The surface this antibody Fv covers is a patch of strands and loops, flanked by helical residues, on a polymorphic toxin type 50 domain-containing protein from Gammaproteobacteria. Every structure here, and every judgment that binding rises, falls or holds, is computed rather than measured.

Target sequence: MSQRQNRHTAGTQQLEERGSVGFVNSVSDAQKVLDAYHSGQVKIPGKNGQDFPVVKFEGVTGTNVNLGVGITDQPTNVFVIKGTKKPSIFPTNPN

Starting Fv: VH: QVQLQESGPGLVKPSQTLSLTCSFSGFSLVAGMTAVGWIRQPSGKGLEWLAHIDYEGDTVYNPSLKSRLTISKDTSKNQVSLKITSVTAADTAVYFCAHLNQLNTVLPYWGQGTLVTVSS VL: DIQMTQSTSSLSASVGDRVTITCRASQSISSKLNWYQQKPGKAVKLLIYYADVLVSGVPSRFSGSGSGTDYTLTISSLQQEDFATYFCQQGYSKFLTFGQGTKLEIK

This is the structural model for those sequences.
């Protein structure tokens, strides 16, 4: 898990300083998503248009924020994973 | 408020290198699944995406132009630059920079564009 | 690469008309289709993403539809400020491609 995950984790100074970006409630929640992905609990992971893995994981709810398209507070259990050695996870559209 | 502004030479001679700079505000390339991209539009023609660079420095280039393109960023200055080598008249266009959202592969914010003419 | 085709390059209409602009992809793009409005002297404006999701602040007379390879942008009652060029763009591939554009002109 990358230290950059703090930028997308609720209650951190890094998220507060950066403002309106998607987040999870804790680093533990981010790690649960990552563990489910690596262990194969997500049977058919997708990819987004930038070729990043996309996973749906019912065990974690994050908050999607996407100001460019007007999303400010969207609950989601769908996540994008960026990076392989020190990955970060990002909430995205639930559909 | 997100804003992007292109800056370029206006006129470039054939065979030279075209250098463009995008200065932006209201977001930064330090997180948030963001990138800045370059798109061009020849007069009376459609839009052609050229390249983008993301918050981690990862780049994607249009495969048909890749050998001539270099995109780079200066995160501290909120700037992204594009170089196009060996220009010809076919490179005459309005050049736009735009914010790319990597979650949706969409361009929600664009600059107003800058005209570059390649002429002897 | 994924080619995007807007078969109509120019369309004439009057204020109050219902207008439909079409866009076809060379392969299925799973509704990852975005619509933009371009006016001279102004920054390009995103209207719709994911084929049918209206961007906040865009007038509700704009709507999008379609799936697979065939997509449409509809303006339900054309206003004076809607005369512009409209582009589709696929977000299915990291190599972005655009339609050729449809210029909407006053009749």
């Amino acid at each position: 898990m990358s230290q950059r995950q703090n930028r997308h984790t609720a209650g951190t100074q890094q998220l507060e300083e950066r403002g309106s970006v998607g987040f999870v409630n804790s680093v533990s929640d981010a790690q649960k998503v990552l563990d489910a992905y690596h262990s194969g609990q997500v049977k058919i992971p997708g990819k987004n248009g930038q070729d990043f893995p996309v996973v749906k994981f019912e065990g974690v709810t994050g908050t999607n924020v996407n100001l460019g398209v007007g999303i400010t507070d969207q609950p989601t259990n769908v996540f994008v994973i960026k990076g392989t050695k020190k990955p970060s996870i990002f909430p995205t559209n639930p559909n | 408020q997100v804003q992007l502004q292109e800056s370029g030479p206006g006129l470039v001679k054939p065979s030279q290198t075209l250098s463009l700079t995008c200065s932006f505000s209201g977001f930064s390339l330090v997180a948030g699944m963001t990138a800045v991209g370059w798109i061009r539009q020849p007069s009376g023609k459609g839009l052609e995406w050229l390249a983008h660079i993301d918050y981690e420095g990862d780049t994607v280039y249009n495969p048909s132009l890749k050998s001539r393109l270099t995109i780079s960023k200066d995160t501290s200055k909120n700037q992204v630059s594009l170089k196009i080598t060996s220009v010809t008249a076919a490179d005459t266009a309005v050049y736009f920079c735009a914010h790319l959202n990597q979650l949706n592969t969409v361009l929600p914010y664009w600059g107003q564009g800058t005209l570059v003419t390649v002429s002897s | 690469d994924i080619q995007m085709t807007q078969s109509t390059s120019s369309l004439s209409a009057s204020v109050g008309d219902r207008v439909t602009i079409t866009c076809r992809a060379s392969q299925s793009i799973s509704s990852k289709l975005n619509w933009y409005q371009q006016k001279p002297g102004k920054a390009v404006k995103l209207l719709i993403y994911y084929a049918d999701v209206l961007v906040s602040g865009v007038p509700s007379r704009f709507s999008g539809s379609g799936s697979g390879t065939d997509y449409t942008l509809t303006i339900s009652s054309l206003q004076q400020e809607d005369f512009a060029t409209y582009f589709c763009q696929q977000g299915y591939s990291k190599f972005l491609t655009f339609g050729q554009g449809t210029k909407l002109e006053i009749k």

HC and LC mark the binder's heavy and light chains, each numbered sequentially rather than by an antibody scheme. In the starting model, HC Asp54, Glu56 and Asp58 form salt bridges with target Lys82. HC His52 and Thr105 hydrogen-bond to target Gln50, while LC Tyr49 and Val55 rest against target Val69. Each mutant is compared with the parent, meaning the best design so far.

The first mutant carries HC G32P, in CDR-H1. Predicted verdict: improved binder. Glycine only grazes target His8 and Val21, whereas proline packs against both and against Phe90. Its ring plausibly supplies missing nonpolar surface and stiffens the loop. The gain comes even though HC Val30 and Ala31 lose their contacts with target Arg7, and HC Asn104 loses its hydrogen bond to target Asn66. This mutant becomes the parent.

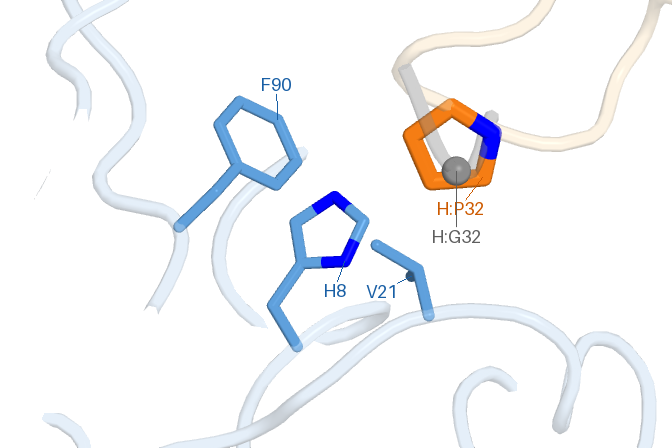
HC G32P beside target His8, Val21 and Phe90, with the old side chain gray, the new one orange and target residues blue. The close-ups each come from a single predicted structure, whose polar contacts are dashed; the text goes by what most predictions agree on, which may be fewer bonds.

By the calculation, HC Q102M in CDR-H3 appears to compromise binding. The parent's glutamine lies against target Gln50 and Phe52 and makes a backbone hydrogen bond to Asn48. The mutant cannot be placed reliably, so its contacts are unknown. Methionine has similar reach, which suggests that the polar tip matters. Glutamine stays.

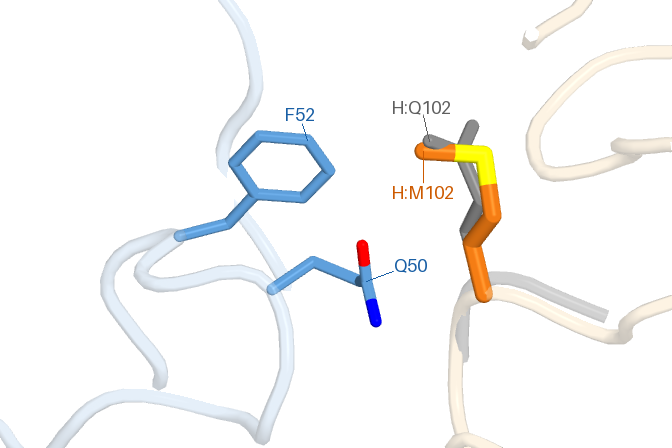
HC Q102M with target Gln50 and Phe52.

For HC N101I, also in CDR-H3, the predicted strength of binding shrinks sharply. Asparagine hydrogen-bonds to target Asn66, which an isoleucine side chain cannot do. The mutant yields no trustworthy complex, so the missing polar group and the added branching are only candidate causes. The parent stands.

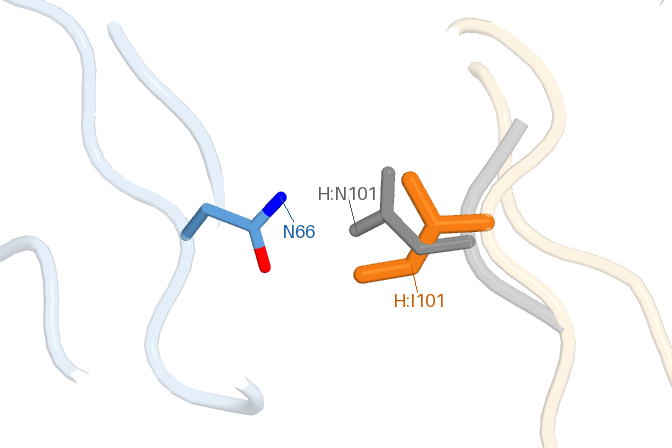
HC N101I laid onto the parent's pose, with target Asn66.

The binder with HC T105N is predicted to underperform the parent by a wide margin. This CDR-H3 threonine hydrogen-bonds to target Gln50, and with asparagine the binding geometry is uncertain. An amide can also form hydrogen bonds, so the site may depend on the exact reach of the hydroxyl or on threonine's branched shape. Threonine is retained.

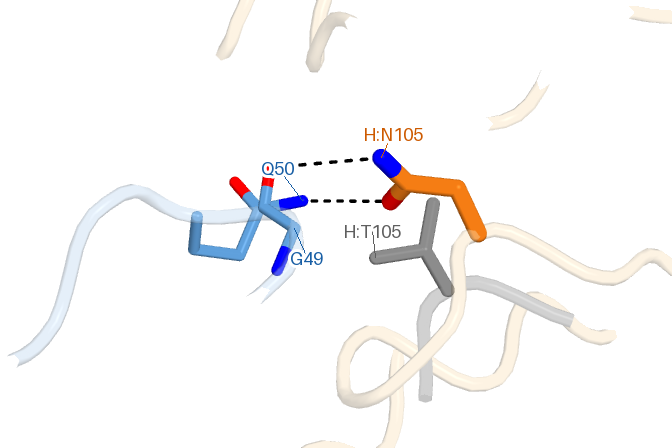
HC T105N with target Gly49 and Gln50.

HC N104Q appears, in the model, to impair binding to the target. In the parent, this CDR-H3 asparagine only brushes target Asn66 and Val69, and the mutant has no dependable pose. Such light contacts do not explain the loss, though an extra methylene may be hard to accommodate. The replacement is dropped.

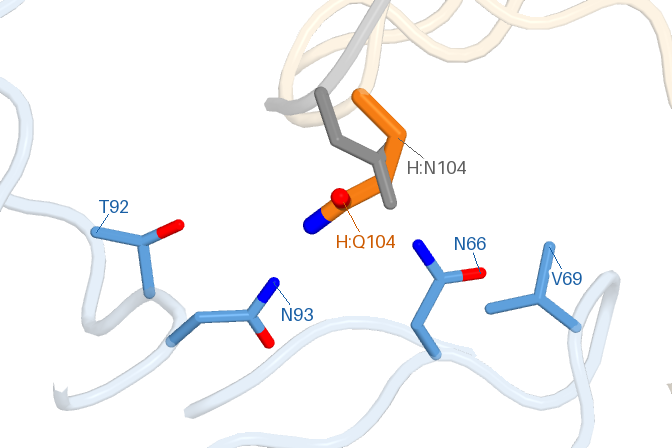
HC N104Q with target Asn66, Val69, Thr92 and Asn93.

Next is HC V106I, in CDR-H3. Computed verdict: greatly improved binder. Valine skims target Val69, and isoleucine skims both Val69 and Asn66, a small direct difference. Nearby, however, HC Asn104 regains its hydrogen bond to target Asn66 and adds one to Asn93. The larger side chain may therefore act by settling the loop and positioning its neighbor. Isoleucine is carried forward.

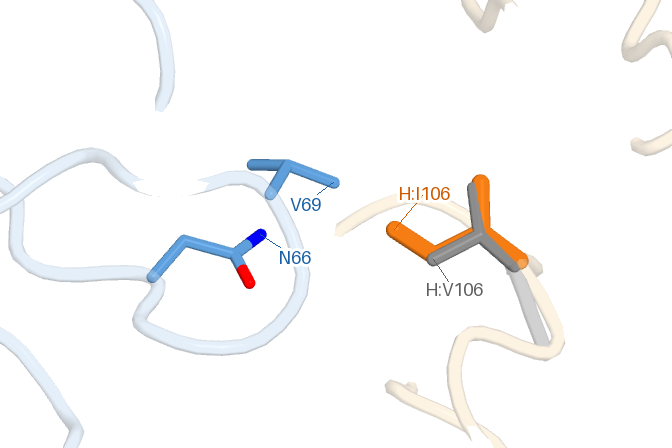
HC V106I with target Asn66 and Val69.

According to the prediction, HC Q102E/LC V53K appears to boost binding. The glutamate keeps glutamine's backbone hydrogen bond to target Asn48 and its packing against Gln50 and Phe52, and unlike methionine it has a polar tip. In CDR-L2, the valine has no lasting target contact, while the longer lysine reaches target Asn95 with a hydrogen bond. LC Tyr49 also gains a hydrogen bond to target Asn93. Neither replacement is tested alone, so the credit belongs to the pair, and both enter the parent.

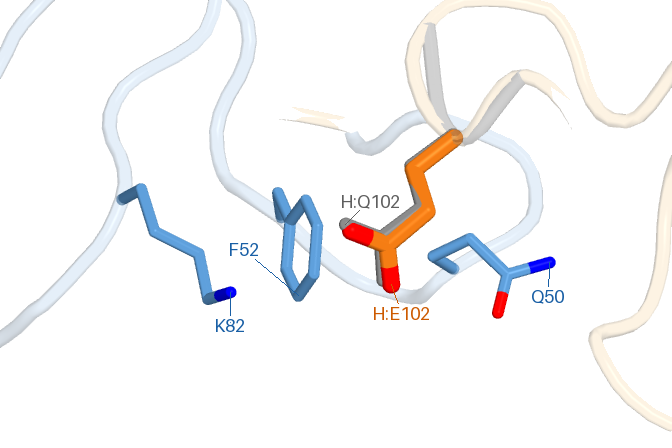
HC Q102E with target Gln50, Phe52 and Lys82.

For HC T105N, now made on this newer parent, the expected strength of binding drops steeply. Threonine still hydrogen-bonds to target Gln50, and the asparagine mutant again has no credible placement. The same result in two backgrounds points to a local requirement, and threonine stays.

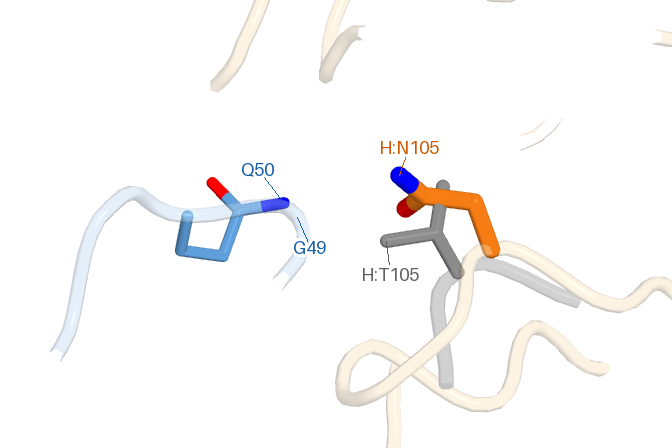
HC T105N in the newer parent, with target Gly49 and Gln50.

The binder with LC S56H, in CDR-L2, roughly matches the parent in predicted binding. Serine and histidine both lie against target Gly70 and share a main-chain hydrogen bond with the backbone of Val69. That bond needs no particular side chain, which probably accounts for the tolerance. The parent keeps serine.

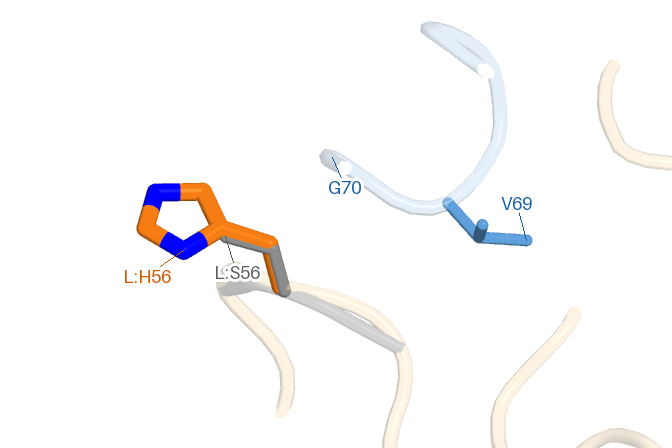
LC S56H with target Val69 and Gly70.

HC V30Q, in CDR-H1, appears to have little effect on modelled binding. Neither valine nor glutamine holds a steady target contact in this background. HC Met33 picks up packing against target Val21, but with no evident benefit, and the replacement is not kept.

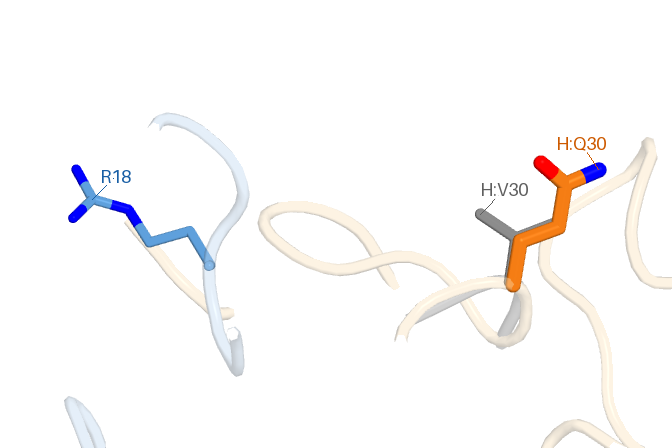
HC V30Q with target Arg18.

The following mutant carries HC L103T, in CDR-H3. Predicted verdict: severely impaired binder. Leucine packs against target Val80 and makes a backbone hydrogen bond to Asn48. The threonine complex is too uncertain to read, but a shorter, more polar side chain would likely cover the nonpolar valine poorly. Leucine remains.

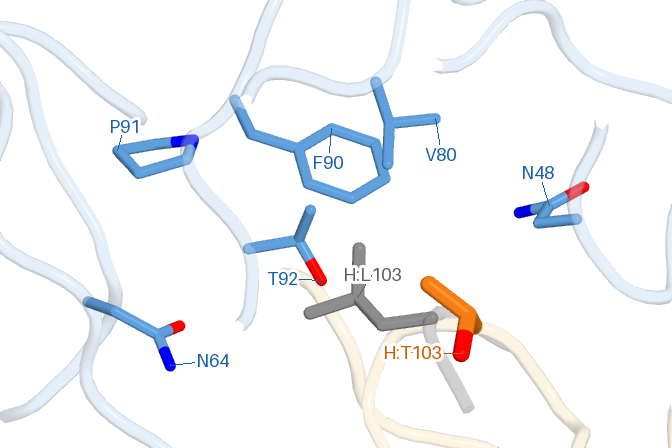
HC L103T with target Asn48, Asn64, Val80, Phe90, Pro91 and Thr92.

As computed, LC K32E in CDR-L1 appears to compromise binding. Lysine donates a hydrogen bond to the backbone of target Lys47, while glutamate, which lacks a side-chain donor, merely grazes Gly49. LC Tyr49 also loses its bond to target Asn93. A hydrogen bond from HC Asn101 to target Asn66 and packing of LC Tyr50 against target Asn93 are gained, but apparently do not compensate. Lysine is retained.

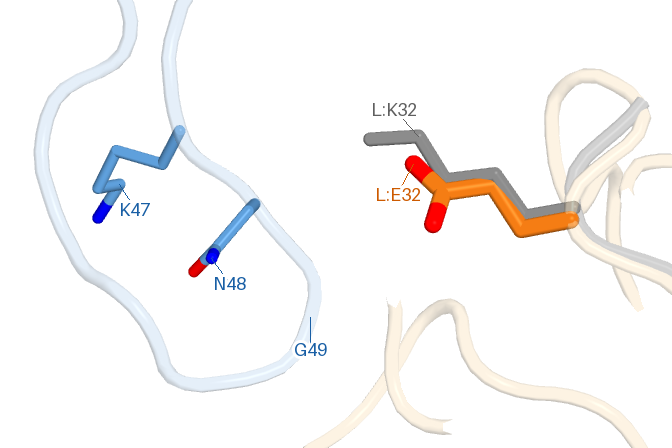
LC K32E with target Lys47, Asn48 and Gly49.

For LC Y92L, in CDR-L3, the modelled strength of binding shrinks. Tyrosine makes only glancing contact with target Gly49, as leucine does with Asn48 and Gly49. Farther off, target Asn93 trades its hydrogen bond with LC Tyr49 for packing with LC Tyr50. The local contacts leave the loss unexplained, and an indirect shift of the light chain is possible. The parent is unchanged.

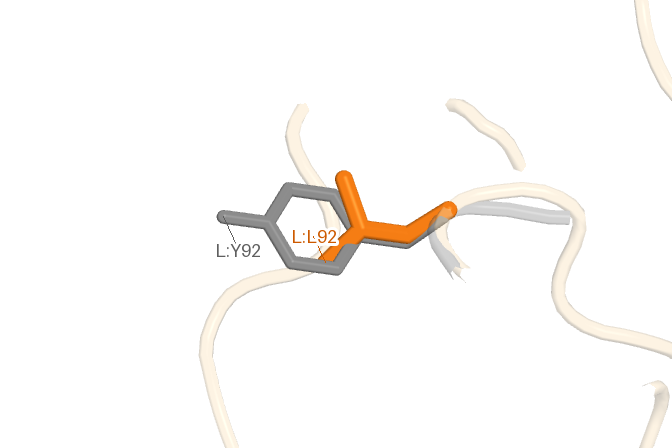
LC Y92L, with no target residue near enough to be drawn.

The binder with HC N101T/LC V55W is expected to fall far short of the parent. At this stage HC Asn101 only just meets target Asn66, while LC Val55, in CDR-L2, packs against target Val69. No reliable arrangement emerges for the mutant. Tryptophan might crowd the target loop, or threonine might disturb CDR-H3, but the effects cannot be separated. Neither is adopted.

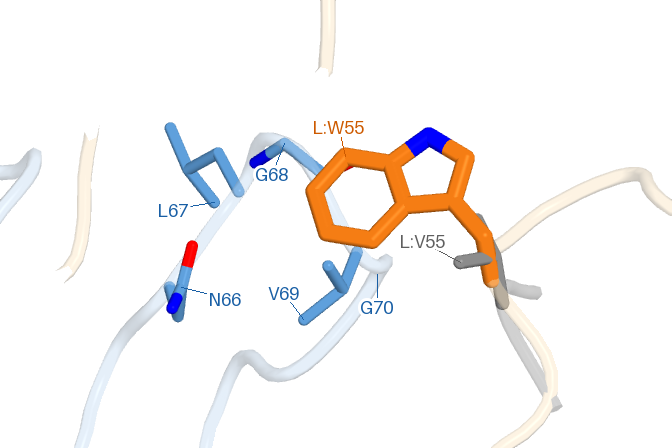
LC V55W laid onto the parent's pose, with target Asn66, Leu67, Gly68, Val69 and Gly70.

HC A31H, in CDR-H1, appears to impair predicted binding severely. Alanine lightly touches target Ser20, and the histidine mutant cannot be positioned with confidence. There is little contact to lose, so a lack of room for the ring is a reasonable guess. Alanine stays.

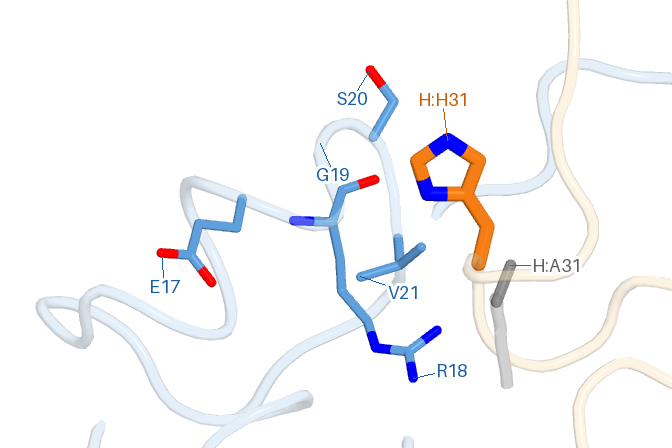
HC A31H with target Glu17, Arg18, Gly19, Ser20 and Val21.

Next comes HC N101S/LC Y49L. Computed verdict: greatly impaired binder. HC Asn101 has only its faint contact with target Asn66, while LC Tyr49, a framework residue, packs against target Val69 and hydrogen-bonds to Asn93. The mutant's contacts are unresolved. Leucine cannot supply tyrosine's hydroxyl, yet every mutant that replaces HC Asn101 fares badly, so either change could be responsible. Both are set aside.

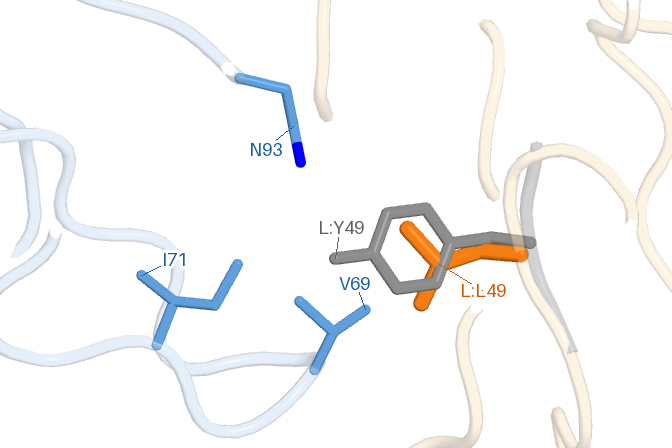
LC Y49L laid onto the parent's pose, with target Val69, Ile71 and Asn93.

By the calculation, LC G91A in CDR-L3 appears to boost binding. Alanine, like glycine, scarcely reaches target Gly49. The gains lie in the other chain, where HC Met33 packs against target Val21 and HC Glu102 forms a salt bridge with target Lys82. The added methyl may restrict CDR-L3 and adjust how the heavy-chain loops sit. Since the same Met33 contact brings no clear gain with HC V30Q, the salt bridge seems the likelier contributor. Alanine is kept.

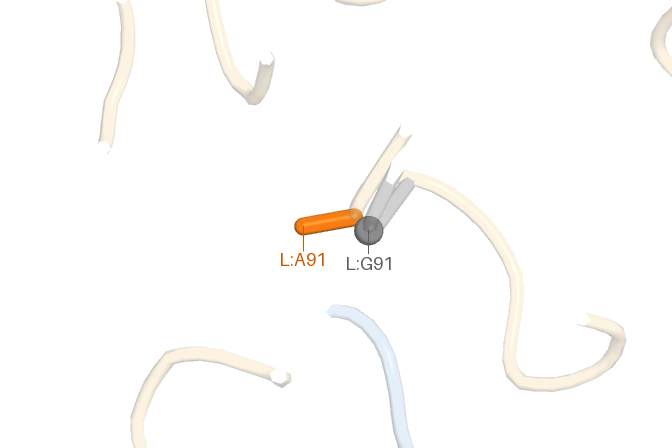
LC G91A, with no target residue near enough to be drawn.

The best design overall carries HC G32P/Q102E/V106I and LC V53K/G91A. It is predicted to bind far better than the starting Fv, and its interface is modelled with confidence.

Final Fv: VH: QVQLQESGPGLVKPSQTLSLTCSFSGFSLVAPMTAVGWIRQPSGKGLEWLAHIDYEGDTVYNPSLKSRLTISKDTSKNQVSLKITSVTAADTAVYFCAHLNELNTILPYWGQGTLVTVSS VL: DIQMTQSTSSLSASVGDRVTITCRASQSISSKLNWYQQKPGKAVKLLIYYADKLVSGVPSRFSGSGSGTDYTLTISSLQQEDFATYFCQQAYSKFLTFGQGTKLEIK

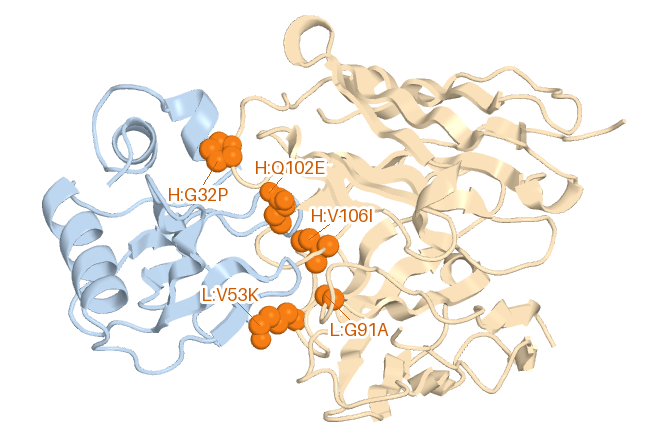
The whole final complex, with the target pale blue, the binder pale orange and side chains that differ from the start as orange spheres.

The predictions favor a binder that sets CDR-H3 against the target's strands and the adjoining loops. They prefer glutamate at HC 102 (tested only alongside LC Lys53), where it meets target Gln50, Phe52 and Lys82, and nonpolar leucine at HC 103 against target Val80. Short polar side chains suit the neighboring positions: asparagine at HC 101, asparagine at HC 104 for target Asn66 and Asn93, and threonine at HC 105 for target Gln50. Isoleucine at HC 106 and alanine at LC 91 seem to support this arrangement while hardly touching the target.

Around that center, the models favor HC Pro32 and Met33 on the nonpolar patch at target Val21 and Phe90, and they retain acidic HC Asp54 and Glu56 beside target Lys82. The light chain offers Tyr49 and Val55 to target Val69, a Lys32 donor to the backbone of target Lys47, and Lys94 to target Asp51. HC 30 and LC 56 each tolerate the one replacement tried. The predictions argue against a bulky ring at HC 31, methionine at HC 102, a small polar residue at HC 103, an acid at LC 32 and leucine at LC 92, and against even modest reshaping of the polar side chains at HC 104 and 105.